# Nanobody design against a eukaryotic ACB domain-containing protein

Target, ACB domain-containing protein: MSLAENFEAAAAEVKTFTTKPTNEDLLALYGLYKQAKEGDNTTGKPWAVQVEASAKWNAWDSNKGITKEAAMEKYIALVADLKKKYM

Starting nanobody, numbered sequentially along the chain: QVQLQESGGGLVQAGGSLRLSCAASGNTSSIKATGWYRQAPGKERELVASIDTRGITNYADSVKGRFTISRDNAKNTVYLQMNSLKPEDTAVYYCAASEAGWALSPGGFDVDYDYWGQGTQVTVSS

This is the structural model for those sequences.
Amino acid sequence: MSLAENFEAAAAEVKTFTTKPTNEDLLALYGLYKQAKEGDNTTGKPWAVQVEASAKWNAWDSNKGITKEAAMEKYIALVADLKKKYM
Amino acid sequence: QVQLQESGGGLVQAGGSLRLSCAASGNTSSIKATGWYRQAPGKERELVASIDTRGITNYADSVKGRFTISRDNAKNTVYLQMNSLKPEDTAVYYCAASEAGWALSPGGFDVDYDYWGQGTQVTVSS
């Protein structure tokens, strides 16, 4: 299977977790997913009072500089680790 | 793919009741949780109530005892019965559904929103 196919399979697997991941784990997944799909974050930073939006923005922005392919690989590895916690 | 259609919004006097409906069509077997969000002007969207395929429900503290979420599997429809409405309940109400059963739970970030409806306005006059 290609890297992109493995990445999409990992994303589908997250939906099958039996319990809700922590905010930390959700943000890590979100940031890598956005980097893998869209590349570097070029959006404006939300206002700090928008707590969830700010956290998501920071999670994506923290991956700035890695390639889409590297983000896919990191995402796949992260999902493999998180399965130990949530499956 | 799944489509969600809300109905039942409108204008109601304080103390009154409304029943919102969220009808799902398309690949509805993939839906594991359905919920209602609301967004008042100038505020962030907040989860109001959710129900999963096991019938487990969750409610925001601000609506407990007044709102009831329920599901009719035969009609692929989720309802929000809103009683004892207050002006503070005025908002656009959105139906949302997820293929992840855990996604619409309270107490954490809502990062897996697979499908959203268009929204229906609820206005509660004093």
């Amino acid at each position: 299977m290609s890297l992109a196919e493995n990445f999409e399979a990992a994303a589908a697997e997250v939906k099958t977790f039996t319990t809700k991941p922590t905010n930390e784990d959700l943000l890590a997944l979100y940031g890598l997913y956005k980097q893998a799909k869209e590349g570097d974050n070029t959006t404006g930073k939300p206002w700090a009072v928008q707590v969830e939006a700010s956290a998501k923005w920071n999670a994506w922005d923290s991956n700035k500089g890695i390639t889409k392919e590297a983000a896919m690989e990191k995402y796949i590895a992260l999902v493999a680790d998180l399965k130990k916690k949530y499956m | 793919q799944v489509q969600l259609q809300e109905s039942g919004g409108g204008l109601v006097q304080a103390g009154g009741s409304l029943r919102l409906s969220c009808a799902a069509s398309g690949n509805t077997s993939s839906i594991k949780a359905t919920g209602w969000y609301r967004q008042a002007p100038g505020k962030e969207r907040e989860l109001v109530a959710s129900i999963d395929t096991r019938g487990i429900t969750n409610y925001a503290d601000s609506v407990k005892g007044r709102f009831t979420i329920s599901r009719d599997n035969a009609k692929n429809t989720v309802y929000l019965q809103m009683n004892s409405l207050k002006p503070e309940d005025t908002a656009v109400y959105y139906c949302a559904a997820s293929e992840a059963g855990w996604a619409l739970s309270p107490g954490g970030f809502d990062v897996d929103y697979d499908y959203w409806g268009q929204g229906t306005q609820v206005t509660v006059s004093s």

Every structure and effect reported here is computed rather than measured.

## Step 1: Positions 101, 102 and 113

G to E at position 101, W to T at 102 and Y to R at 113, all in the binder's CDR3 loop, are predicted to be very unfavorable for binding. No reliable pose emerges. In the incumbent (the best design so far), W102 packs against target V14, F17, T19, K20, P21 and L26 and hydrogen-bonds to the V14 backbone. Threonine is probably too small to cover that patch, though all three changes may contribute.

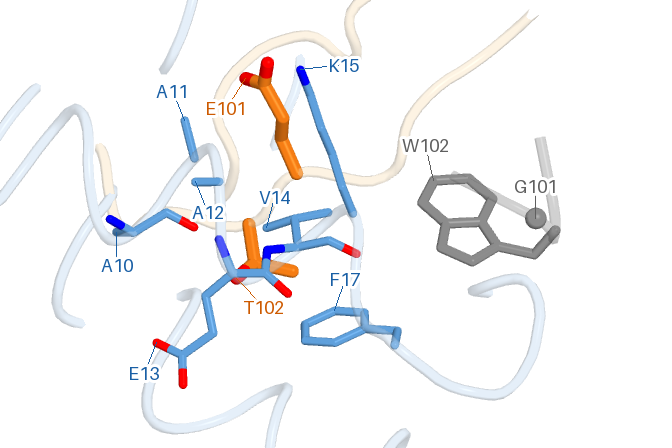
W to T at 102 and G to E at 101, overlaid on the earlier pose near target V14, K15 and F17, with old side chains gray, new ones orange and target residues blue. The close-ups each come from a single predicted structure, whose polar contacts are dashed; only those that persist from model to model count as bonds in the text.

## Step 2: Positions 99, 110 and 111

The predicted affinity conferred by E to S at position 99, D to N at 110 and V to K at 111 falls far below the incumbent's. The model cannot place this variant with confidence. Serine gives up a salt bridge to target K15, and lysine puts a charge where valine meets the hydrophobic target L26. Either could outweigh removing the acid at 110 from beside target E52.

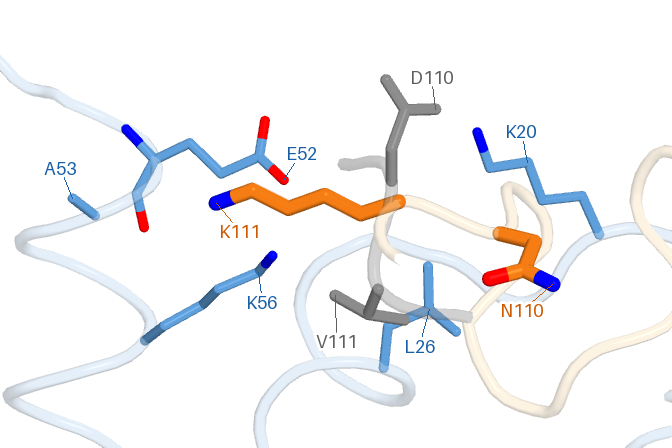
D to N at 110 and V to K at 111, overlaid on the earlier pose near target L26, E52 and K56.

## Step 3: Position 99

In silico, E to K at position 99 should lower affinity. Binder E99 packs against target K15 and pairs with its charge, whereas the lysine variant has no dependable pose. Replacing that attraction with repulsion is the likely cause.

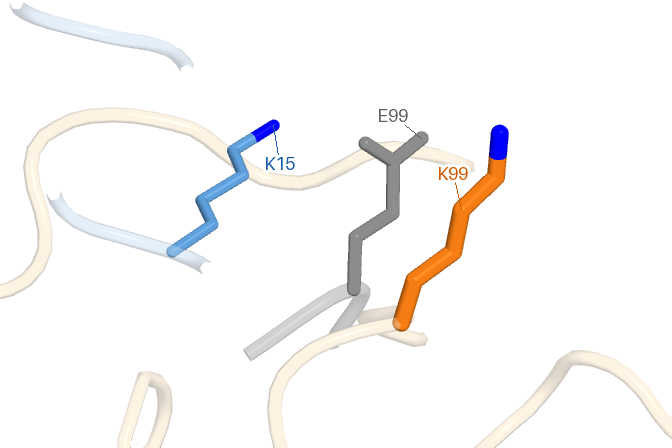
E to K at 99, with target K15.

## Step 4: Positions 99, 102 and 108

For E to Q at position 99, W to V at 102 and G to H at 108, the computed effect is strongly unfavorable. The pose is again uncertain. Glutamine cannot form the salt bridge to target K15, valine offers little of tryptophan's surface, and histidine adds bulk where glycine only grazes target K20 and N23.

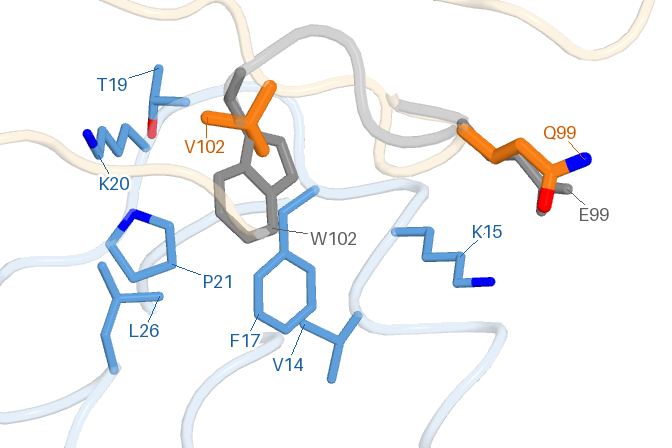
W to V at 102 and E to Q at 99, overlaid on the earlier pose near target V14, K15, F17 and L26.

## Step 5: Positions 102, 105 and 108

With W to F at position 102, S to E at 105 and G to H at 108, modelled affinity trails the incumbent's by a wide margin. No convincing complex forms. Phenylalanine stays aromatic but lacks the indole NH that can donate a hydrogen bond to the backbone of target V14. An acid at 105, whose backbone bonds to target K20 in the incumbent, does not rescue the combination.

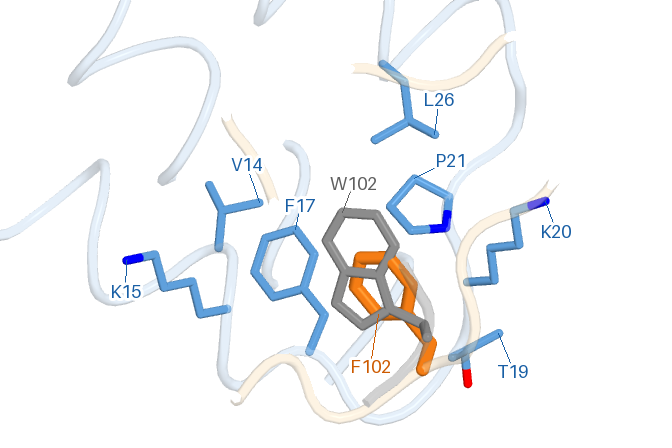
W to F at 102, with target V14, F17, P21 and L26.

## Step 6: Positions 108, 109 and 111

G to H at position 108, F to I at 109 and V to D at 111 should reduce affinity, according to the model. The variant lacks a trustworthy pose. Binder F109 lies against target N23, L27, E52 and A55, a surface that branched isoleucine may cover poorly. Aspartate also seems a poor partner for target L26.

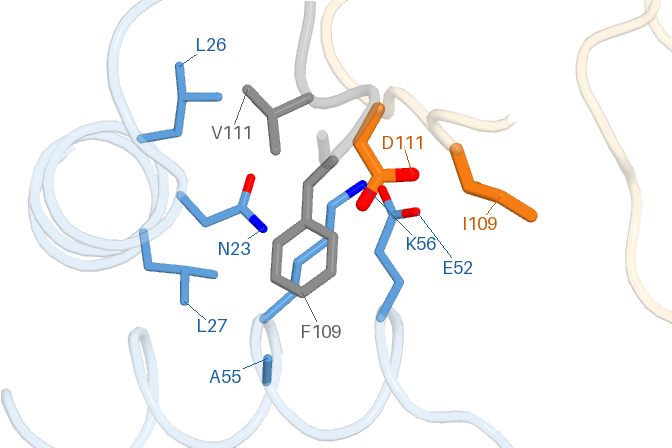
F to I at 109 and V to D at 111, overlaid on the earlier pose near target L26, L27, E52 and A55.

## Step 7: Positions 99, 105 and 110

The predicted effect of E to W at position 99, S to D at 105 and D to Y at 110 is unfavorable. With no settled pose, the cause is unclear. The charge pairing with target K15 is forfeited, and tyrosine may crowd a site where the binder backbone bonds to target E52 and K56.

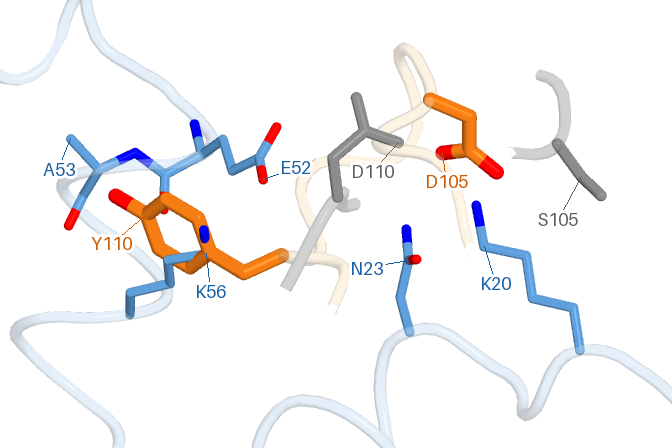
D to Y at 110 and S to D at 105, overlaid on the earlier pose near target K20, E52 and K56.

## Step 8: Positions 105, 108 and 110

The predicted affinity conferred by S to R at position 105, G to R at 108 and D to N at 110 exceeds the incumbent's. Both arginines pack against target K20, presumably through their aliphatic stems. R105 loses serine's backbone bond to that lysine, while R108 gains a hydrogen bond to the backbone of target P21. N110 keeps the backbone bonds to target E52 and K56 without placing a negative charge beside E52.

Elsewhere, binder G107 gains a backbone bond to target N23, D112 reaches target Y33 but approaches the like-charged E38, and V111 loosens from target L26. N110 also appears in the losing step 2, so the gain belongs to the combination. All three changes carry forward.

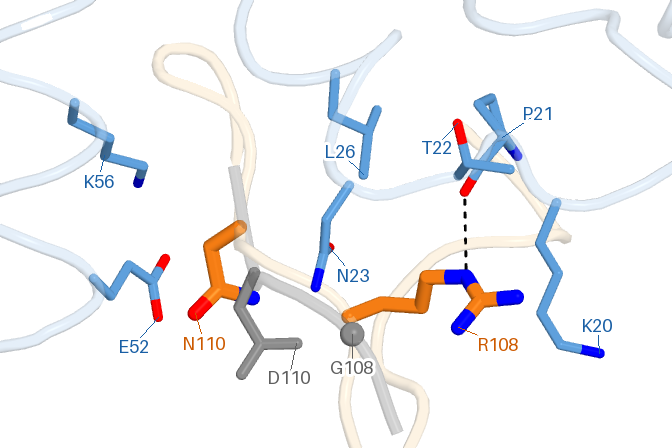
G to R at 108 and D to N at 110, with target K20, P21, E52 and K56.

## Step 9: Position 109

In silico, F to L at position 109 should lower affinity sharply. This change alone leaves no credible pose. Hydrophobicity appears insufficient here: target N23, L27, E52 and A55 seem to need the broad, flat face of the phenyl ring.

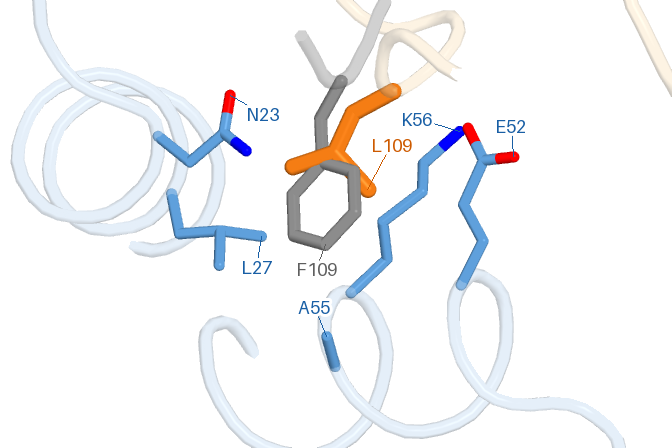
F to L at 109, with target N23, L27, E52 and A55.

## Step 10: Positions 101, 108 and 111

G to W at position 101, R to L at 108 and V to I at 111 are computed to be favorable for binding. L108 gives up arginine's bond to target P21 but packs against both K20 and L26. I111 reaches target L26 and Y30, where valine only brushes L26. Binder D112 moves away from target Y33 and E38.

Fuller hydrophobic cover around target L26 is a plausible explanation. W101, like glycine, hardly meets target K15, so the contacts reveal no role for it. This variant becomes the incumbent.

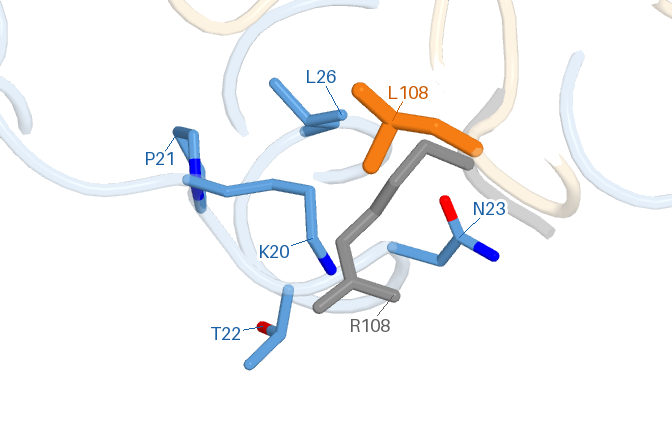
R to L at 108, with target K20, P21 and L26.

## Step 11: Positions 108, 109 and 113

With L to Y at position 108, F to W at 109 and Y to F at 113, predicted affinity trails the incumbent's. The larger rings keep their predecessors' partners, W109 adds target V51, and binder D112 gains a salt bridge to target K34. However, Y113 in the incumbent packs against target V14 and Y33 and hydrogen-bonds to Y75, while F113 meets only K15. The missing hydroxyl may cost more than the added contacts return.

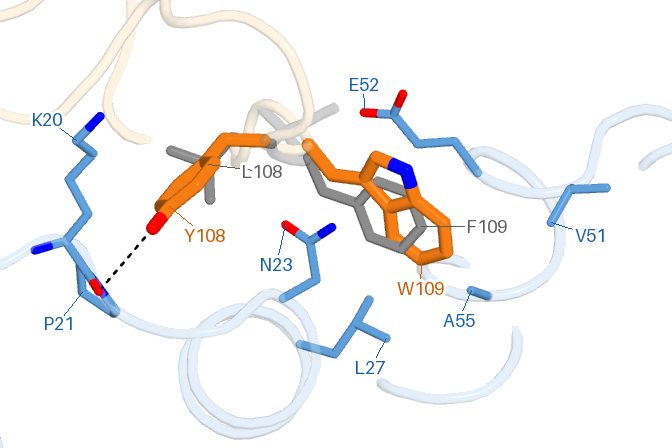
F to W at 109 and L to Y at 108, with target K20, L27, V51 and E52.

## Step 12: Position 112

The model indicates that D to E at position 112 should raise affinity. Aspartate packs against target Y30 and forms a salt bridge with K56. Glutamate packs against both target Y30 and Y33 and pairs with K34 instead. One extra methylene appears to let the acid lie along both rings while reaching a lysine. The change is kept.

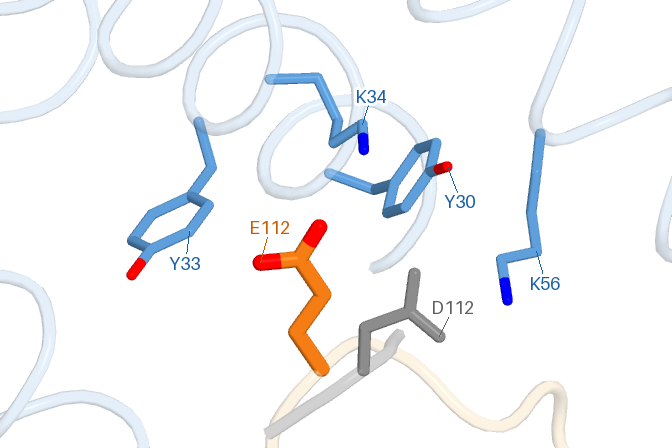
D to E at 112, with target Y30, Y33, K34 and K56.

## Step 13: Positions 109, 110 and 112

For F to L at position 109, N to S at 110 and E to F at 112, the modelled effect is unfavorable. L109 loses target A55, and S110 adds a hydrogen bond to target E52 but loses K56. F112 turns to target L26 and L29, leaving Y30, Y33 and K34. Binder Y113 also loses target V14, K15 and Y75. New contacts, from binder D114 to target K15 and from framework E44 to target E52, apparently do not compensate.

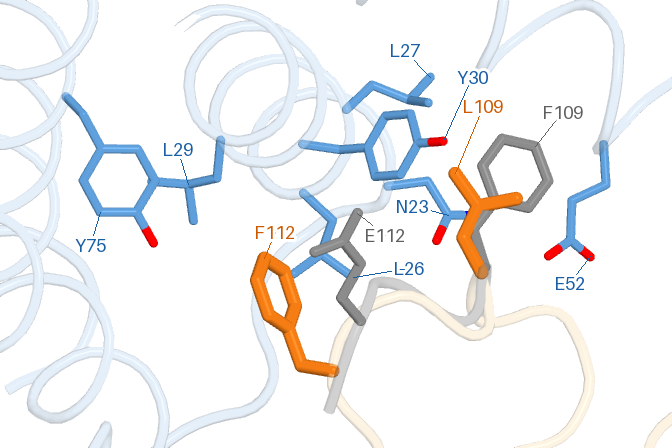
F to L at 109 and E to F at 112, with target L26, L27, L29 and E52.

## Step 14: Positions 105, 109 and 110

The predicted affinity conferred by R to L at position 105, F to L at 109 and N to S at 110 is far below the incumbent's. L105 still meets target K20, and S110 adds hydrogen bonds to target E52 and K56. Yet L109 trades target A55 for L26, and binder Y113 loses target V14 and Y75. Extra polar bonds seem unable to replace the aromatic contacts.

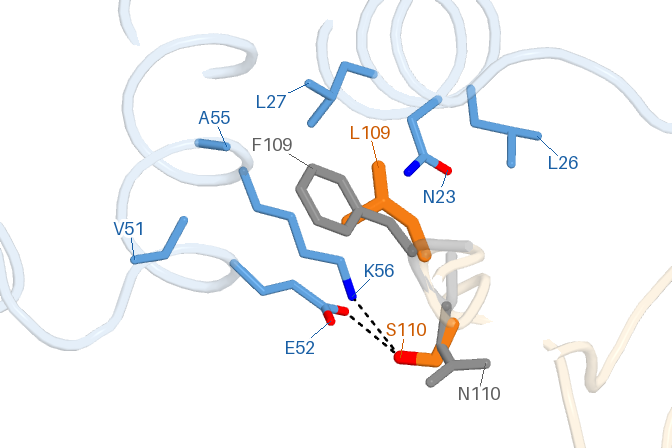
F to L at 109 and N to S at 110, with target L26, L27, E52 and K56.

## Step 15: Position 105

In silico, R to L at position 105 should weaken binding. Both side chains pack against target K20, so the local contacts do not explain the result. Farther away, binder E112 loses target Y33 and framework E44 meets target E52, which may reflect a shifted fit.

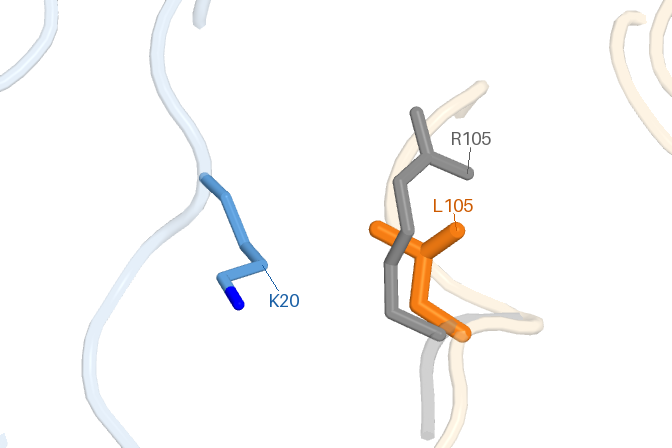
R to L at 105, with target K20.

## Step 16: Positions 58, 105 and 109

N to Y at position 58, R to L at 105 and F to L at 109 are predicted to be highly unfavorable. Position 58, in CDR2, has no consistent target contact with either residue. L109 loses target A55 and its backbone bond to N23. Binder L108 lets go of target K20 and L26, and Y113 loses its bond to target Y75. The drop is larger than with L105 alone, consistent with F109 holding the loop in place.

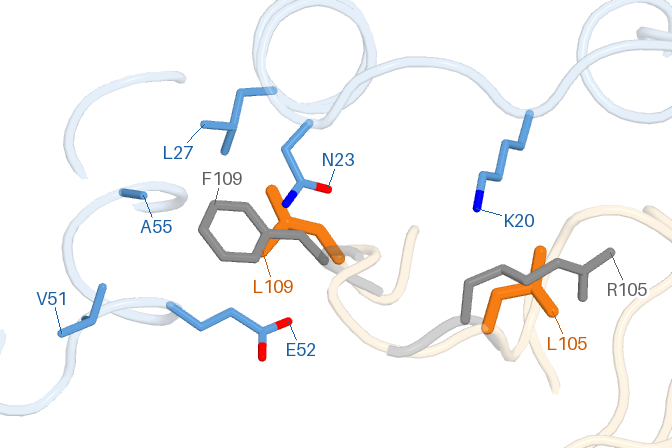
F to L at 109 and R to L at 105, with target K20, N23, L27 and E52.

## Step 17: Positions 99, 108 and 109

With E to T at position 99, L to I at 108 and F to Y at 109, computed affinity falls short of the incumbent's. T99 makes a hydrogen bond to target K15 in place of the salt bridge, and I108 keeps target K20 but misses L26. Binder E112 loses target Y33, and E44 approaches the like-charged target E52. Y109 retains all of phenylalanine's contacts, so the other two changes are likelier causes.

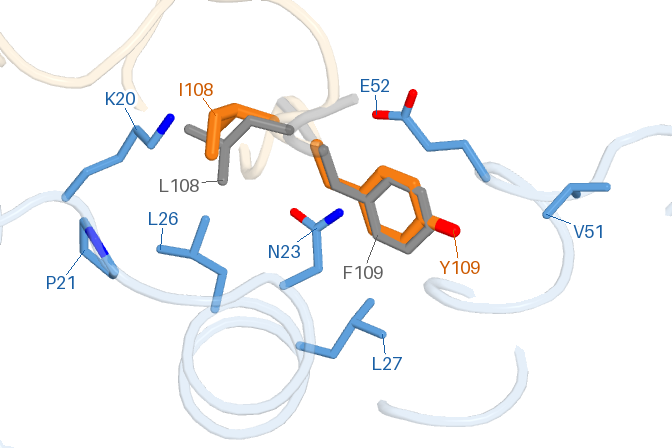
F to Y at 109 and L to I at 108, with target K20, N23, L26 and L27.

## Step 18: Positions 108, 109 and 112

In the model, L to G at position 108, F to Y at 109 and E to S at 112 should lower affinity greatly. Y109 again keeps its partners, but G108 loses the packing against target K20 and L26, and S112 makes no lasting contact. Binder Y113 also leaves target V14, K15 and Y75. The small side chains probably remove support on both sides of the ring at 109.

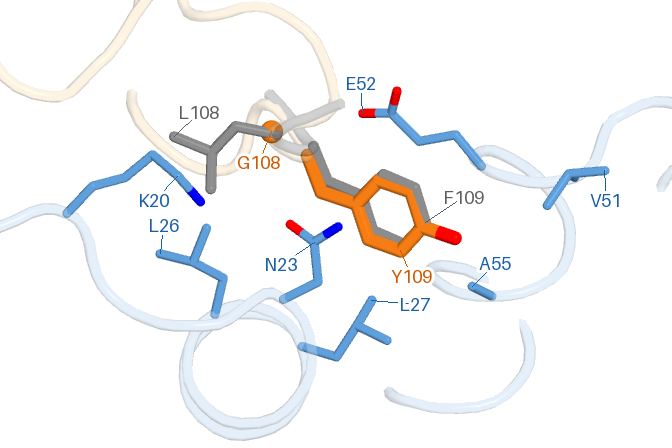
F to Y at 109 and L to G at 108, with target K20, N23, L26 and L27.

## Step 19: Positions 102, 109 and 110

The predicted effect of W to F at position 102, F to W at 109 and N to Q at 110 is strongly unfavorable. No reliable pose remains. W109 is compatible with a pose in step 11, so suspicion falls on losing the indole beside target V14, though the longer amide at 110 may also matter.

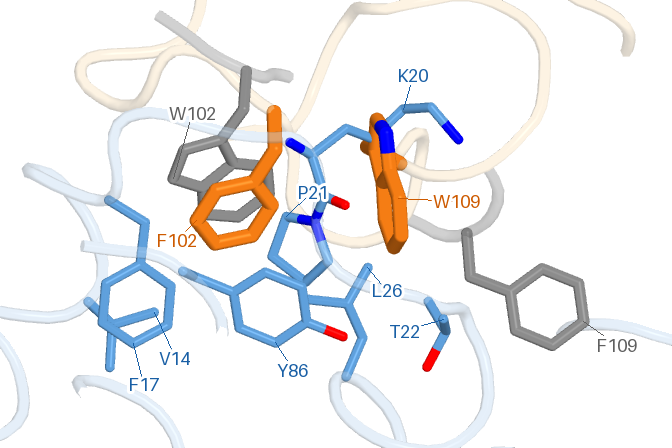
W to F at 102 and F to W at 109, overlaid on the earlier pose near target V14, F17, P21 and L26.

## The final design

The best design comes from step 12 and differs from the start by W101, R105, L108, N110, I111 and E112. It is predicted to bind far better than the starting nanobody, with moderate confidence in the modelled interface.

Final sequence: QVQLQESGGGLVQAGGSLRLSCAASGNTSSIKATGWYRQAPGKERELVASIDTRGITNYADSVKGRFTISRDNAKNTVYLQMNSLKPEDTAVYYCAASEAWWALRPGLFNIEYDYWGQGTQVTVSS

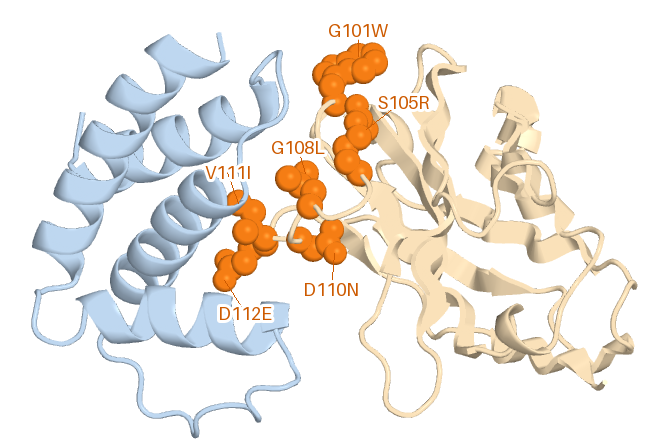
The final complex, with the target pale blue, the binder pale orange and side chains that differ from the start as orange spheres.

## What this target wants

The predictions favor an interface carried by CDR3, with one framework contact from E44 to target V51. Two aromatic residues appear to anchor it: W102 against target V14, F17, K20, P21 and L26, and F109 against target N23, L27, E52 and A55. Every variant replacing either fares worse, although only leucine at 109 is tested alone. Around them, the model favors aliphatic L108 and I111 against target L26, and Y113 with its hydroxyl available to target Y75.

Among polar residues, it favors acids at 99 and 112 for target K15 and K34, with glutamate's reach preferred to aspartate's at 112. Arginine does better than leucine at 105, and the best combination has a neutral asparagine at 110, whose backbone bonds to target E52 and K56.

The predictions argue against a positive charge at 99, a smaller residue at 102, an aliphatic one at 109 and, on the evidence of combined changes only, a charge at 111. Added contacts tend not to pay when Y113 loses its hold on the target.